# Nanobody replacements against elongation factor P

Target, elongation factor P from Chloroherpeton thalassium: MATTSDLAKGVILRFNGNLHILEEISHHTPGNKRGFYQAKMRNLRNGRIVENKFRSGEAVEIVSTERRKHQYLYQDGLDYVMMDGDTYEQLHISNELIGEQAKFLKESMEVDLVFTTDGEIIQAEVPVFVELEVTETDPTTKDDRANSGTKPATMETGAIIQVPMFVQNGDFIRIDTRTGEYIERAKK

Starting nanobody binder, numbered sequentially along the chain: QVQLVESGGGLAKPGGSLRLSCVATGTNSLIDLMGWYRQAPGKDRELVAEILLFNRTNYADSVKGRFTISRDDAKNAVYLQMSDLKSEDTAVYYCNIMIKEYVGGKEKPNYYWGQGTRVTVSS

Predicted starting complex, target first:
């Protein structure tokens, strides 16, 4: 059974029924030997900061995590269907869990899922780098030869990113999914 | 007042190992991102390895399989275990961290850099 002595930054705990990540923790002993731990936690579902004082020695519910490799198969409405790389079991992942990087997902890409030991999914990890085909962008004009600017391009996944003026429809490009930035033209 | 203290650099022979350490002081906050960059003479600074929450890691292709990054959140520390060292690994290695600050309910990333520790790999 975990207690307040097991609390440390980065620990995941269930507090009032919800998973939280511990962002700050400090121990206080005001005027006597007994004390409390002042905790600042982030709710993993809604991002809200919650503060709580835990009495020293109080039981706490600490949750461990495990990363498992998955393959993105296809979209089913608002859900992304993933297949476990070891068991081949399929599960539906909401767009909200993946977040803004969902726009870079293409079928067959590897997506790691972070599970609690209770089986809850707390994070979906889109590949850091992806290679995608440009399906629509403005054509390169004669005035672009010395132009270092950018233009919007629509990727095969629907994502819109800024690309150099020399990029054309049908090009494959390498993208940093953390920033949404163009890196280079990819080879076939 | 956040300060990064790097250690563990030095001389190594090809095929050898070194372990770099970086400890952040002056903060009690959870550090979201920790990492190592390097800069060889006459070259640009490049990412070597980084580690995010839940131990998500990213490595430069040139070090993948030879270097291992890890973190200890209780100590505000990040480590780079370098194995099978090569002469091209010679560089000054810099610790980098990012701490999220919440201003008006919005996340604001703050980046900090160490002063660097030299690694030399030569016969």
């Amino acid at each position: 059974m975990a207690t307040t002595s097991d609390l440390a930054k980065g620990v995941i705990l269930r507090f009032n029924g919800n998973l939280h990540i511990l962002e700050e923790i400090s121990h206080h002993t005001p005027g006597n030997k007994r004390g409390f731990y002042q905790a600042k936690m982030r709710n993993l579902r809604n991002g809200r900061i919650v503060e709580n004082k835990f009495r020293s020695g109080e039981a706490v519910e600490i949750v461990s995590t495990e990363r498992r490799k998955h393959q993105y198969l296809y979209q089913d409405g608002l859900d992304y269907v993933m297949m476990d790389g070891d068991t081949y079991e399929q599960l539906h992942i909401s767009n909200e869990l993946i977040g803004e990087q969902a726009k870079f997902l293409k079928e067959s890409m590897e997506v790691d899922l972070v599970f609690t030991t209770d089986g809850e999914i707390i994070q979906a990890e889109v590949p850091v780098f992806v290679e995608l085909e440009v399906t629509e962008t403005d054509p390169t004009t004669k005035d672009d030869r010395a132009n270092s600017g950018t233009k919007p391009a629509t990727m095969e996944t629907g994502a819109i990113i800024q690309v150099p003026m020399f990029v054309q429809n049908g090009d494959f490009i390498r993208i940093d999914t953390r920033t949404g930035e163009y890196i280079e033209r990819a080879k076939k | 007042q956040v300060q990064l203290v790097e250690s563990g650099g030095g001389l190594a022979k090809p095929g050898g190992s070194l372990r770099l350490s970086c400890v952040a002081t002056g903060t009690n906050s959870l550090i979201d991102l920790m990492g190592w960059y390097r800069q060889a003479p006459g070259k640009d600074r490049e990412l070597v390895a980084e580690i995010l929450l839940f131990n998500r890691t990213n490595y430069a292709d040139s070090v993948k399989g030879r270097f291992t990054i890890s973190r200890d959140d209780a100590k505000n520390a990040v480590y780079l275990q370098m194995s099978d060292l090569k002469s091209e690994d010679t560089a000054v290695y810099y610790c980098n961290i990012m701490i999220k600050e919440y201003v008006g309910g919005k996340e604001k990333p703050n980046y900090y850099w160490g002063q660097g520790t030299r690694v030399t790999v030569s016969s």

All structures and outcomes below were computed, and none was measured in an experiment.

## Trial 1: Phe54 to Ser and Tyr102 to Asp

Replacing the binder's Phe54 with Ser and Tyr102 with Asp caused a large predicted loss, leaving no reliable binding pose. In CDR2, Phe54 had lain against target Ile12, Ile21, Val114, Ile122 and Gln123, with a backbone hydrogen bond to target Arg67. In CDR3, Tyr102 had hydrogen-bonded to target Arg42. Serine probably covered the hydrophobic patch poorly, although the two effects were not separated.

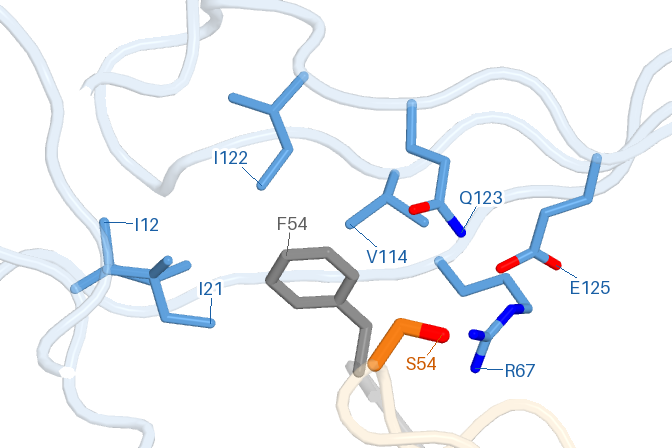
Phe54 to Ser, overlaid on the parent pose, with the old side chain gray, the new one orange and target residues including Ile12, Ile21 and Val114 blue. Each close-up shows one of several predicted models, with close polar atoms joined by dashes; the description keeps to bonds found in a majority of the models.

## Trial 2: Leu53 to Tyr

With Tyr in place of Leu53 in CDR2, the design ranked far lower. Leucine had only grazed target Ile21, and the variant could not be placed with confidence. The larger ring may have lacked room.

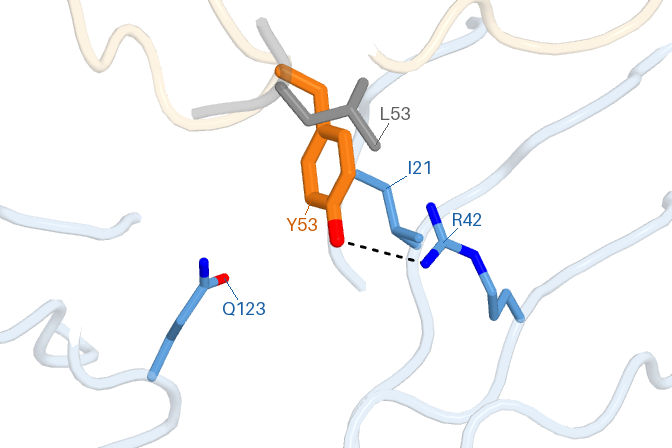
Leu53 to Tyr, beside target Ile21, Arg42 and Gln123.

## Trial 3: Leu30 to Gly

Changing Leu30 in CDR1 to Gly brought a large predicted loss. Leucine had nestled against target Lys9, Gly10, Ile21 and Glu23, its backbone hydrogen-bonded to that of Glu23. No dependable pose remained, plausibly because glycine removed the packing and loosened the loop.

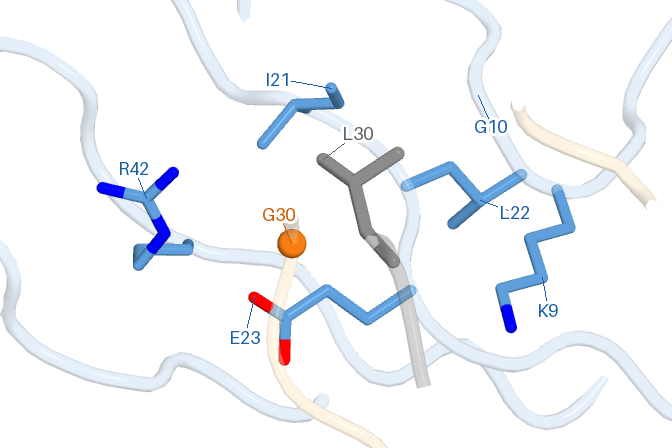
Leu30 to Gly, with target Lys9, Gly10, Ile21 and Glu23.

## Trial 4: Leu30 to Arg and Tyr102 to Phe

The variant combining Leu30 to Arg with Tyr102 to Phe ranked worse. Arg30 kept the backbone bond and formed a salt bridge with target Glu23, but lost packing on target Lys9 and placed a positive charge near target Arg42. Phe102, lacking the hydroxyl, lost its hydrogen bond to that arginine, which gained a salt bridge with binder Glu107. Either replacement could have been responsible.

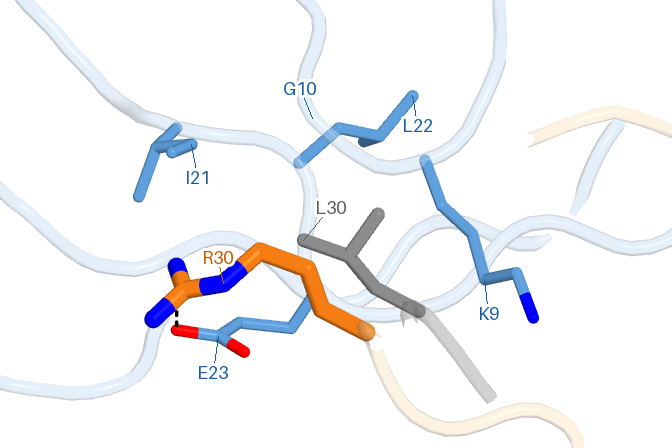
Leu30 to Arg, with target Gly10, Ile21 and Glu23.

## Trial 5: Leu30 to Tyr and Phe54 to Asp

A large predicted loss followed the replacement of Leu30 by Tyr and Phe54 by Asp. The model found no convincing pose. Both hydrophobic contact sites had changed, and a carboxylate seemed ill suited to the patch around target Ile12.

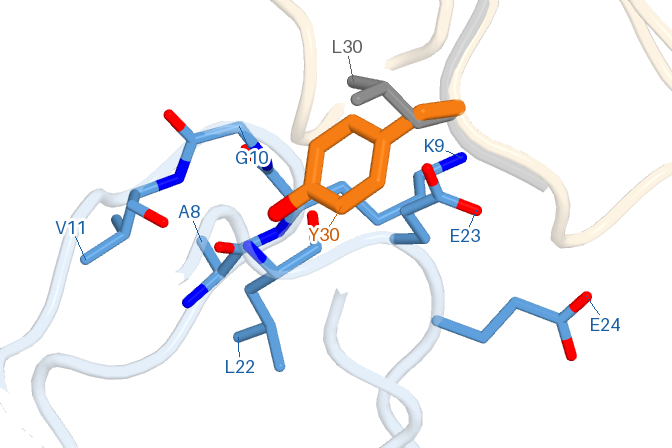
Leu30 to Tyr, overlaid on the parent pose near target Lys9, Gly10 and Glu23.

## Trial 6: Leu52 to Gly and Tyr102 to Trp

Leu52 to Gly together with Tyr102 to Trp left the ranking essentially unchanged. Position 52 in CDR2 made no persistent target contact before or after. Trp102 lost the hydrogen bond but rested against target Arg42 and Gly47, while binder Leu53 settled onto target Ile21. The hydrogen bond thus appeared dispensable, but the starting design remained the parent sequence.

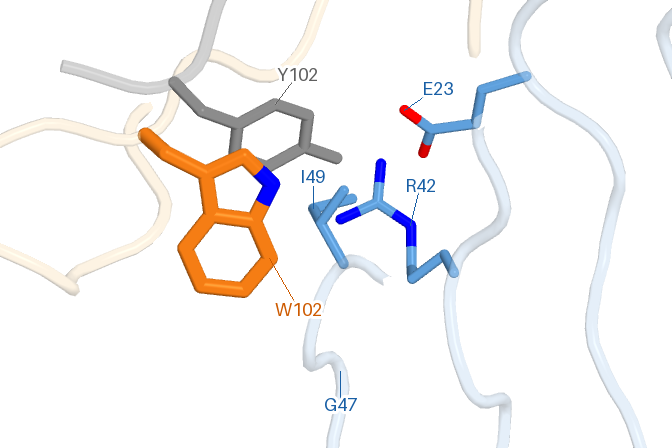
Tyr102 to Trp, with target Arg42, Gly47 and Ile49.

## Trial 7: Asn58 to Arg

Arg in place of Asn58 in CDR2 ranked lower. Asparagine had brushed target Val128, whereas arginine lay against target Phe129. The added contact did not explain the loss, though a positive charge may have been unwelcome near target Arg178.

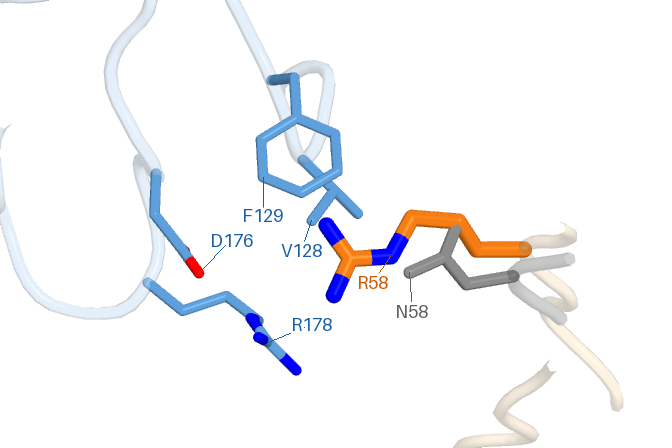
Asn58 to Arg, with target Val128, Phe129 and Arg178.

## Trial 8: Asn58 to Ile

Replacing Asn58 with Ile gave a predicted gain. The marginal contact with target Val128 became firm packing, suggesting that this surface suited a compact hydrophobic side chain. The variant became the parent sequence.

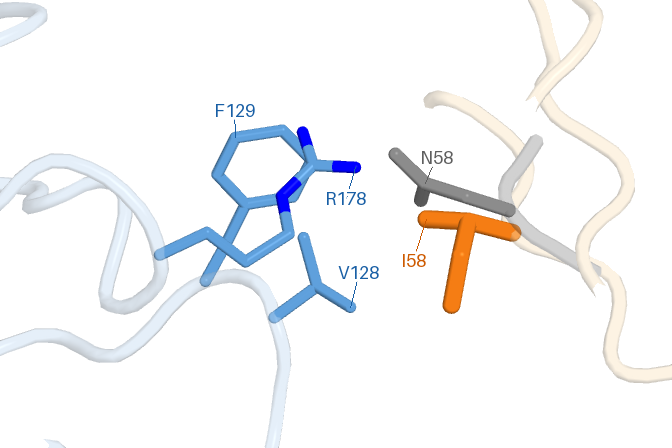
Asn58 to Ile, with target Val128 and Phe129.

## Trial 9: Phe54 to Ser

On its own, Phe54 to Ser ranked far worse than the new parent sequence. Phenylalanine had covered target Ile12, Ile122 and Gln123, and serine again yielded no reliable pose. This replacement alone was therefore enough to disrupt the modelled interface, probably by removing hydrophobic packing.

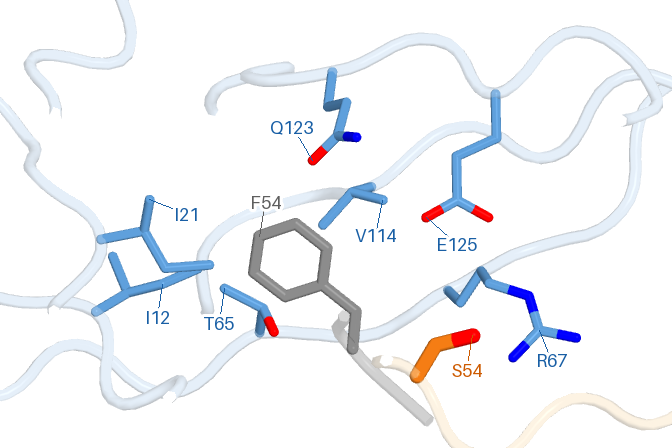
Phe54 to Ser, with target Ile12, Ile21, Arg67 and Gln123.

## Trial 10: Phe54 to Tyr and Arg56 to Met

Pairing Phe54 to Tyr with Arg56 to Met produced a large predicted loss and an uncertain pose. Arg56 in CDR2 had formed a salt bridge with target Glu125 and a hydrogen bond to the backbone of target Val126. Methionine's side chain could supply neither, while tyrosine brought a hydroxyl to a hydrophobic site. Their shares of the loss were unresolved.

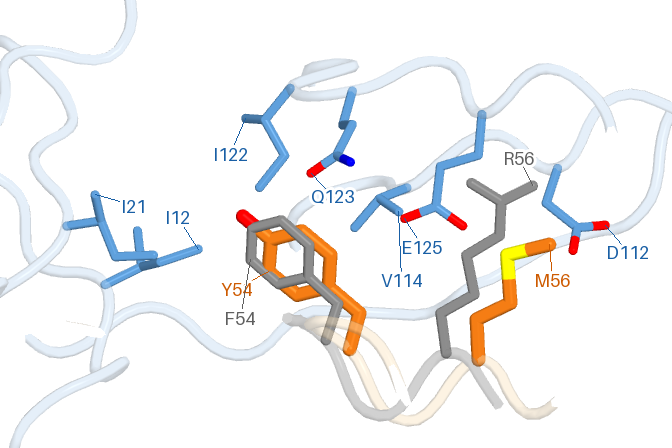
Phe54 to Tyr and Arg56 to Met, with target Ile12, Val114 and Glu125.

## Trial 11: Arg56 to Lys and Tyr102 to Ile

The design carrying Arg56 to Lys and Tyr102 to Ile ranked far lower. Lys56 formed salt bridges with target Asp112 and Glu125 but lost the bond to the target's Val126 backbone. Ile102 scarcely reached target Arg42, and binder Ser29 lost its hydrogen bond to target Glu24. Keeping the positive charge was not sufficient in this combination.

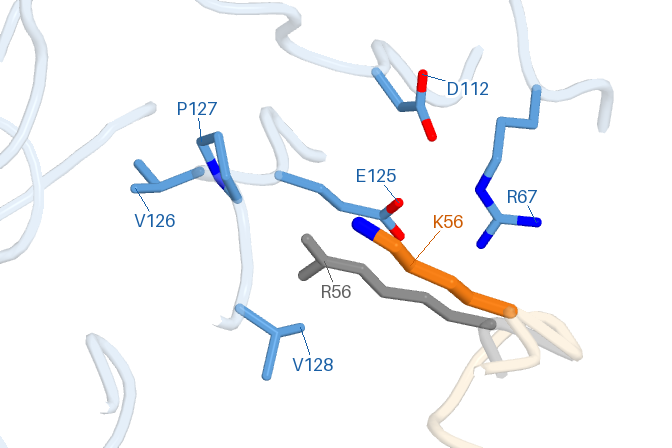
Arg56 to Lys, with target Asp112, Glu125 and Val126.

## Trial 12: Asn28 to Lys and Asn55 to Trp

Changing Asn28 in CDR1 to Lys and Asn55 in CDR2 to Trp led to a large predicted loss. Lys28 retained the backbone hydrogen bond to target Lys9 and added packing on target Glu24. Trp55, like the asparagine, only skimmed target Arg67. These contacts did not account for the outcome.

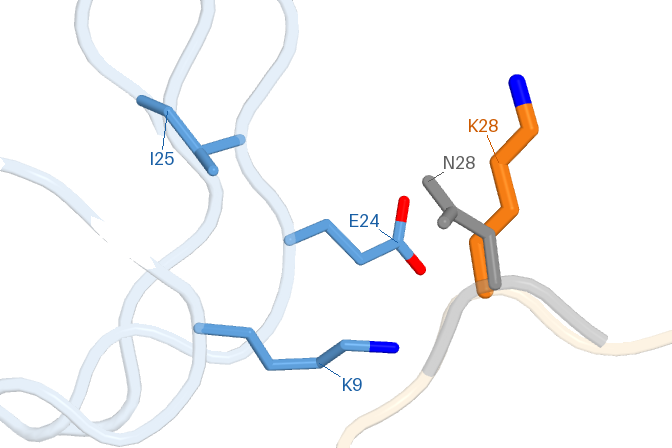
Asn28 to Lys, with target Lys9, Glu24 and Ile25.

## Trial 13: Phe54 to Ile and Tyr102 to Gln

With Phe54 replaced by Ile and Tyr102 by Gln, the design ranked higher. Ile54 kept the packing on target Ile12 and the backbone bond to target Arg67, but gave up target Ile122 and Gln123. Gln102 made no lasting target contact. Instead, binder Glu107 formed a salt bridge with target Arg42, and binder framework Asp73 met target Lys9.

Unlike serine, isoleucine preserved hydrophobic character at position 54, which may explain why it was tolerated. The gain could not be assigned to either replacement, and both entered the parent sequence.

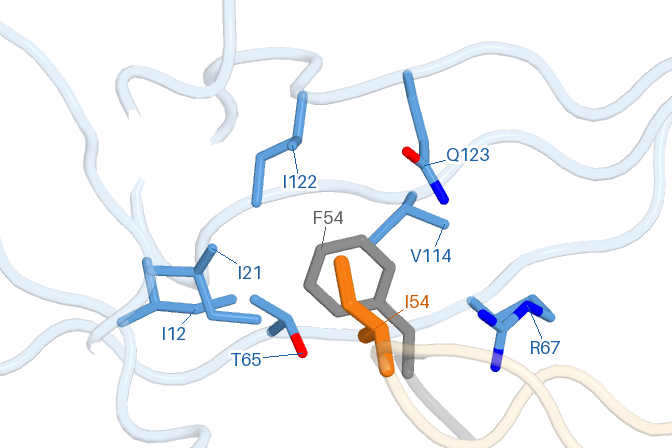
Phe54 to Ile, with target Ile12, Ile21, Arg67 and Val114.

## Trial 14: Arg56 to Lys

As a single replacement, Arg56 to Lys ranked worse. Lysine lost both the salt bridge to target Glu125 and the hydrogen bond to target Val126, and binder Ile58 slipped off target Phe129. Both lysine variants lacked the Val126 bond, suggesting that arginine's longer reach and guanidinium group mattered beyond charge.

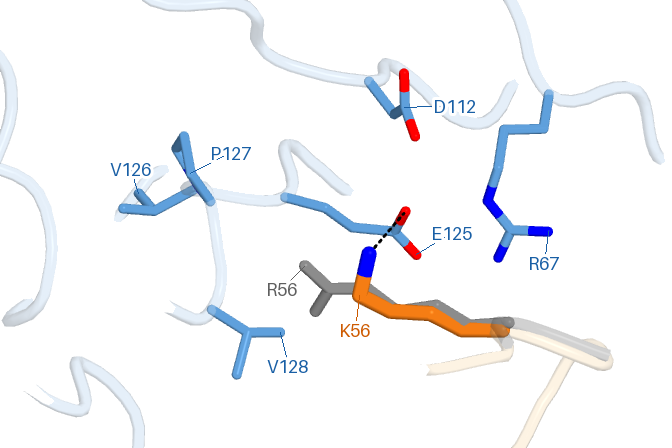
Arg56 to Lys, with target Arg67, Glu125 and Val126.

## Trial 15: Leu30 to Tyr

Leu30 to Tyr alone resulted in a large predicted loss. Tyrosine touched the same target residues as leucine but lost the backbone hydrogen bond with target Glu23. Binder Ser29 separated from target Glu24, and binder Ile58 from target Phe129. The ring probably displaced CDR1, at a cost that a new salt bridge between binder Asp32 and target Arg42 did not offset.

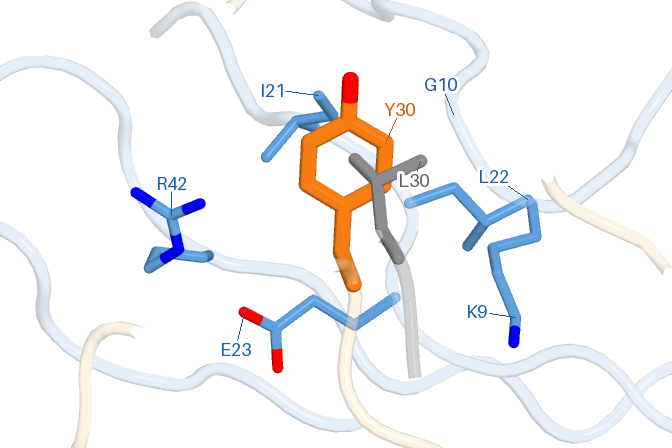
Leu30 to Tyr, with target Lys9, Gly10, Ile21 and Glu23.

## Trial 16: Leu53 to Phe

Phe in place of Leu53 ranked far lower. It kept the packing on target Ile21 and reached target Gln123, while binder Asp32 paired with target Arg42 and binder Asp73 lost its packing on target Lys9. The contacts alone did not explain so large a loss, but the similar result with tyrosine suggested that an aromatic ring fitted poorly here.

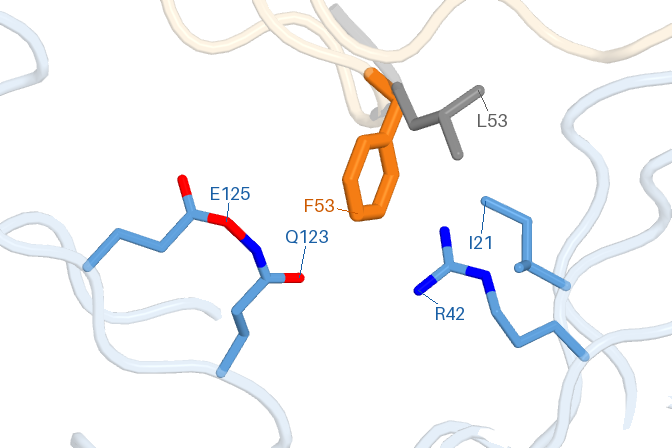
Leu53 to Phe, with target Ile21 and Gln123.

## Final design and what the predictions favored

The best design came from trial 13 and carried Phe54 to Ile, Asn58 to Ile and Tyr102 to Gln. It ranked far higher than the starting design, with a confidently predicted interface.

Final sequence: QVQLVESGGGLAKPGGSLRLSCVATGTNSLIDLMGWYRQAPGKDRELVAEILLINRTIYADSVKGRFTISRDDAKNAVYLQMSDLKSEDTAVYYCNIMIKEQVGGKEKPNYYWGQGTRVTVSS

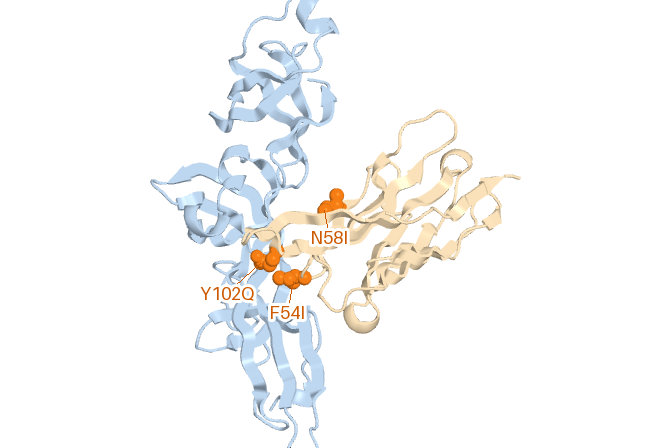
The final complex, with the target pale blue, the binder pale orange and side chains differing from the start as orange spheres.

The predictions favored an interface carried mainly by CDR1 and CDR2, with aliphatic side chains on the target's hydrophobic surfaces. Binder Leu30 fitted against target Gly10 and Ile21, Leu53 against target Ile21, Ile54 against target Ile12, and Ile58 against target Val128 and Phe129.

Polar contacts were favored alongside this packing, notably binder Arg56 with target Glu125 and Val126, and the backbone pairing of binder Leu30 with target Glu23. Binder Ser29, Glu50 and Glu107 engaged target Glu24, Arg178 and Arg42, respectively, but were never varied. Binder position 102 appeared to need no direct contact.

In the binder, the predictions disfavored glycine or tyrosine at position 30, aromatic rings at 53, serine at 54, lysine at 56 and arginine at 58. Extra contacts or salt bridges did not assure a better ranking, especially when hydrogen bonds to the target's backbone were lost.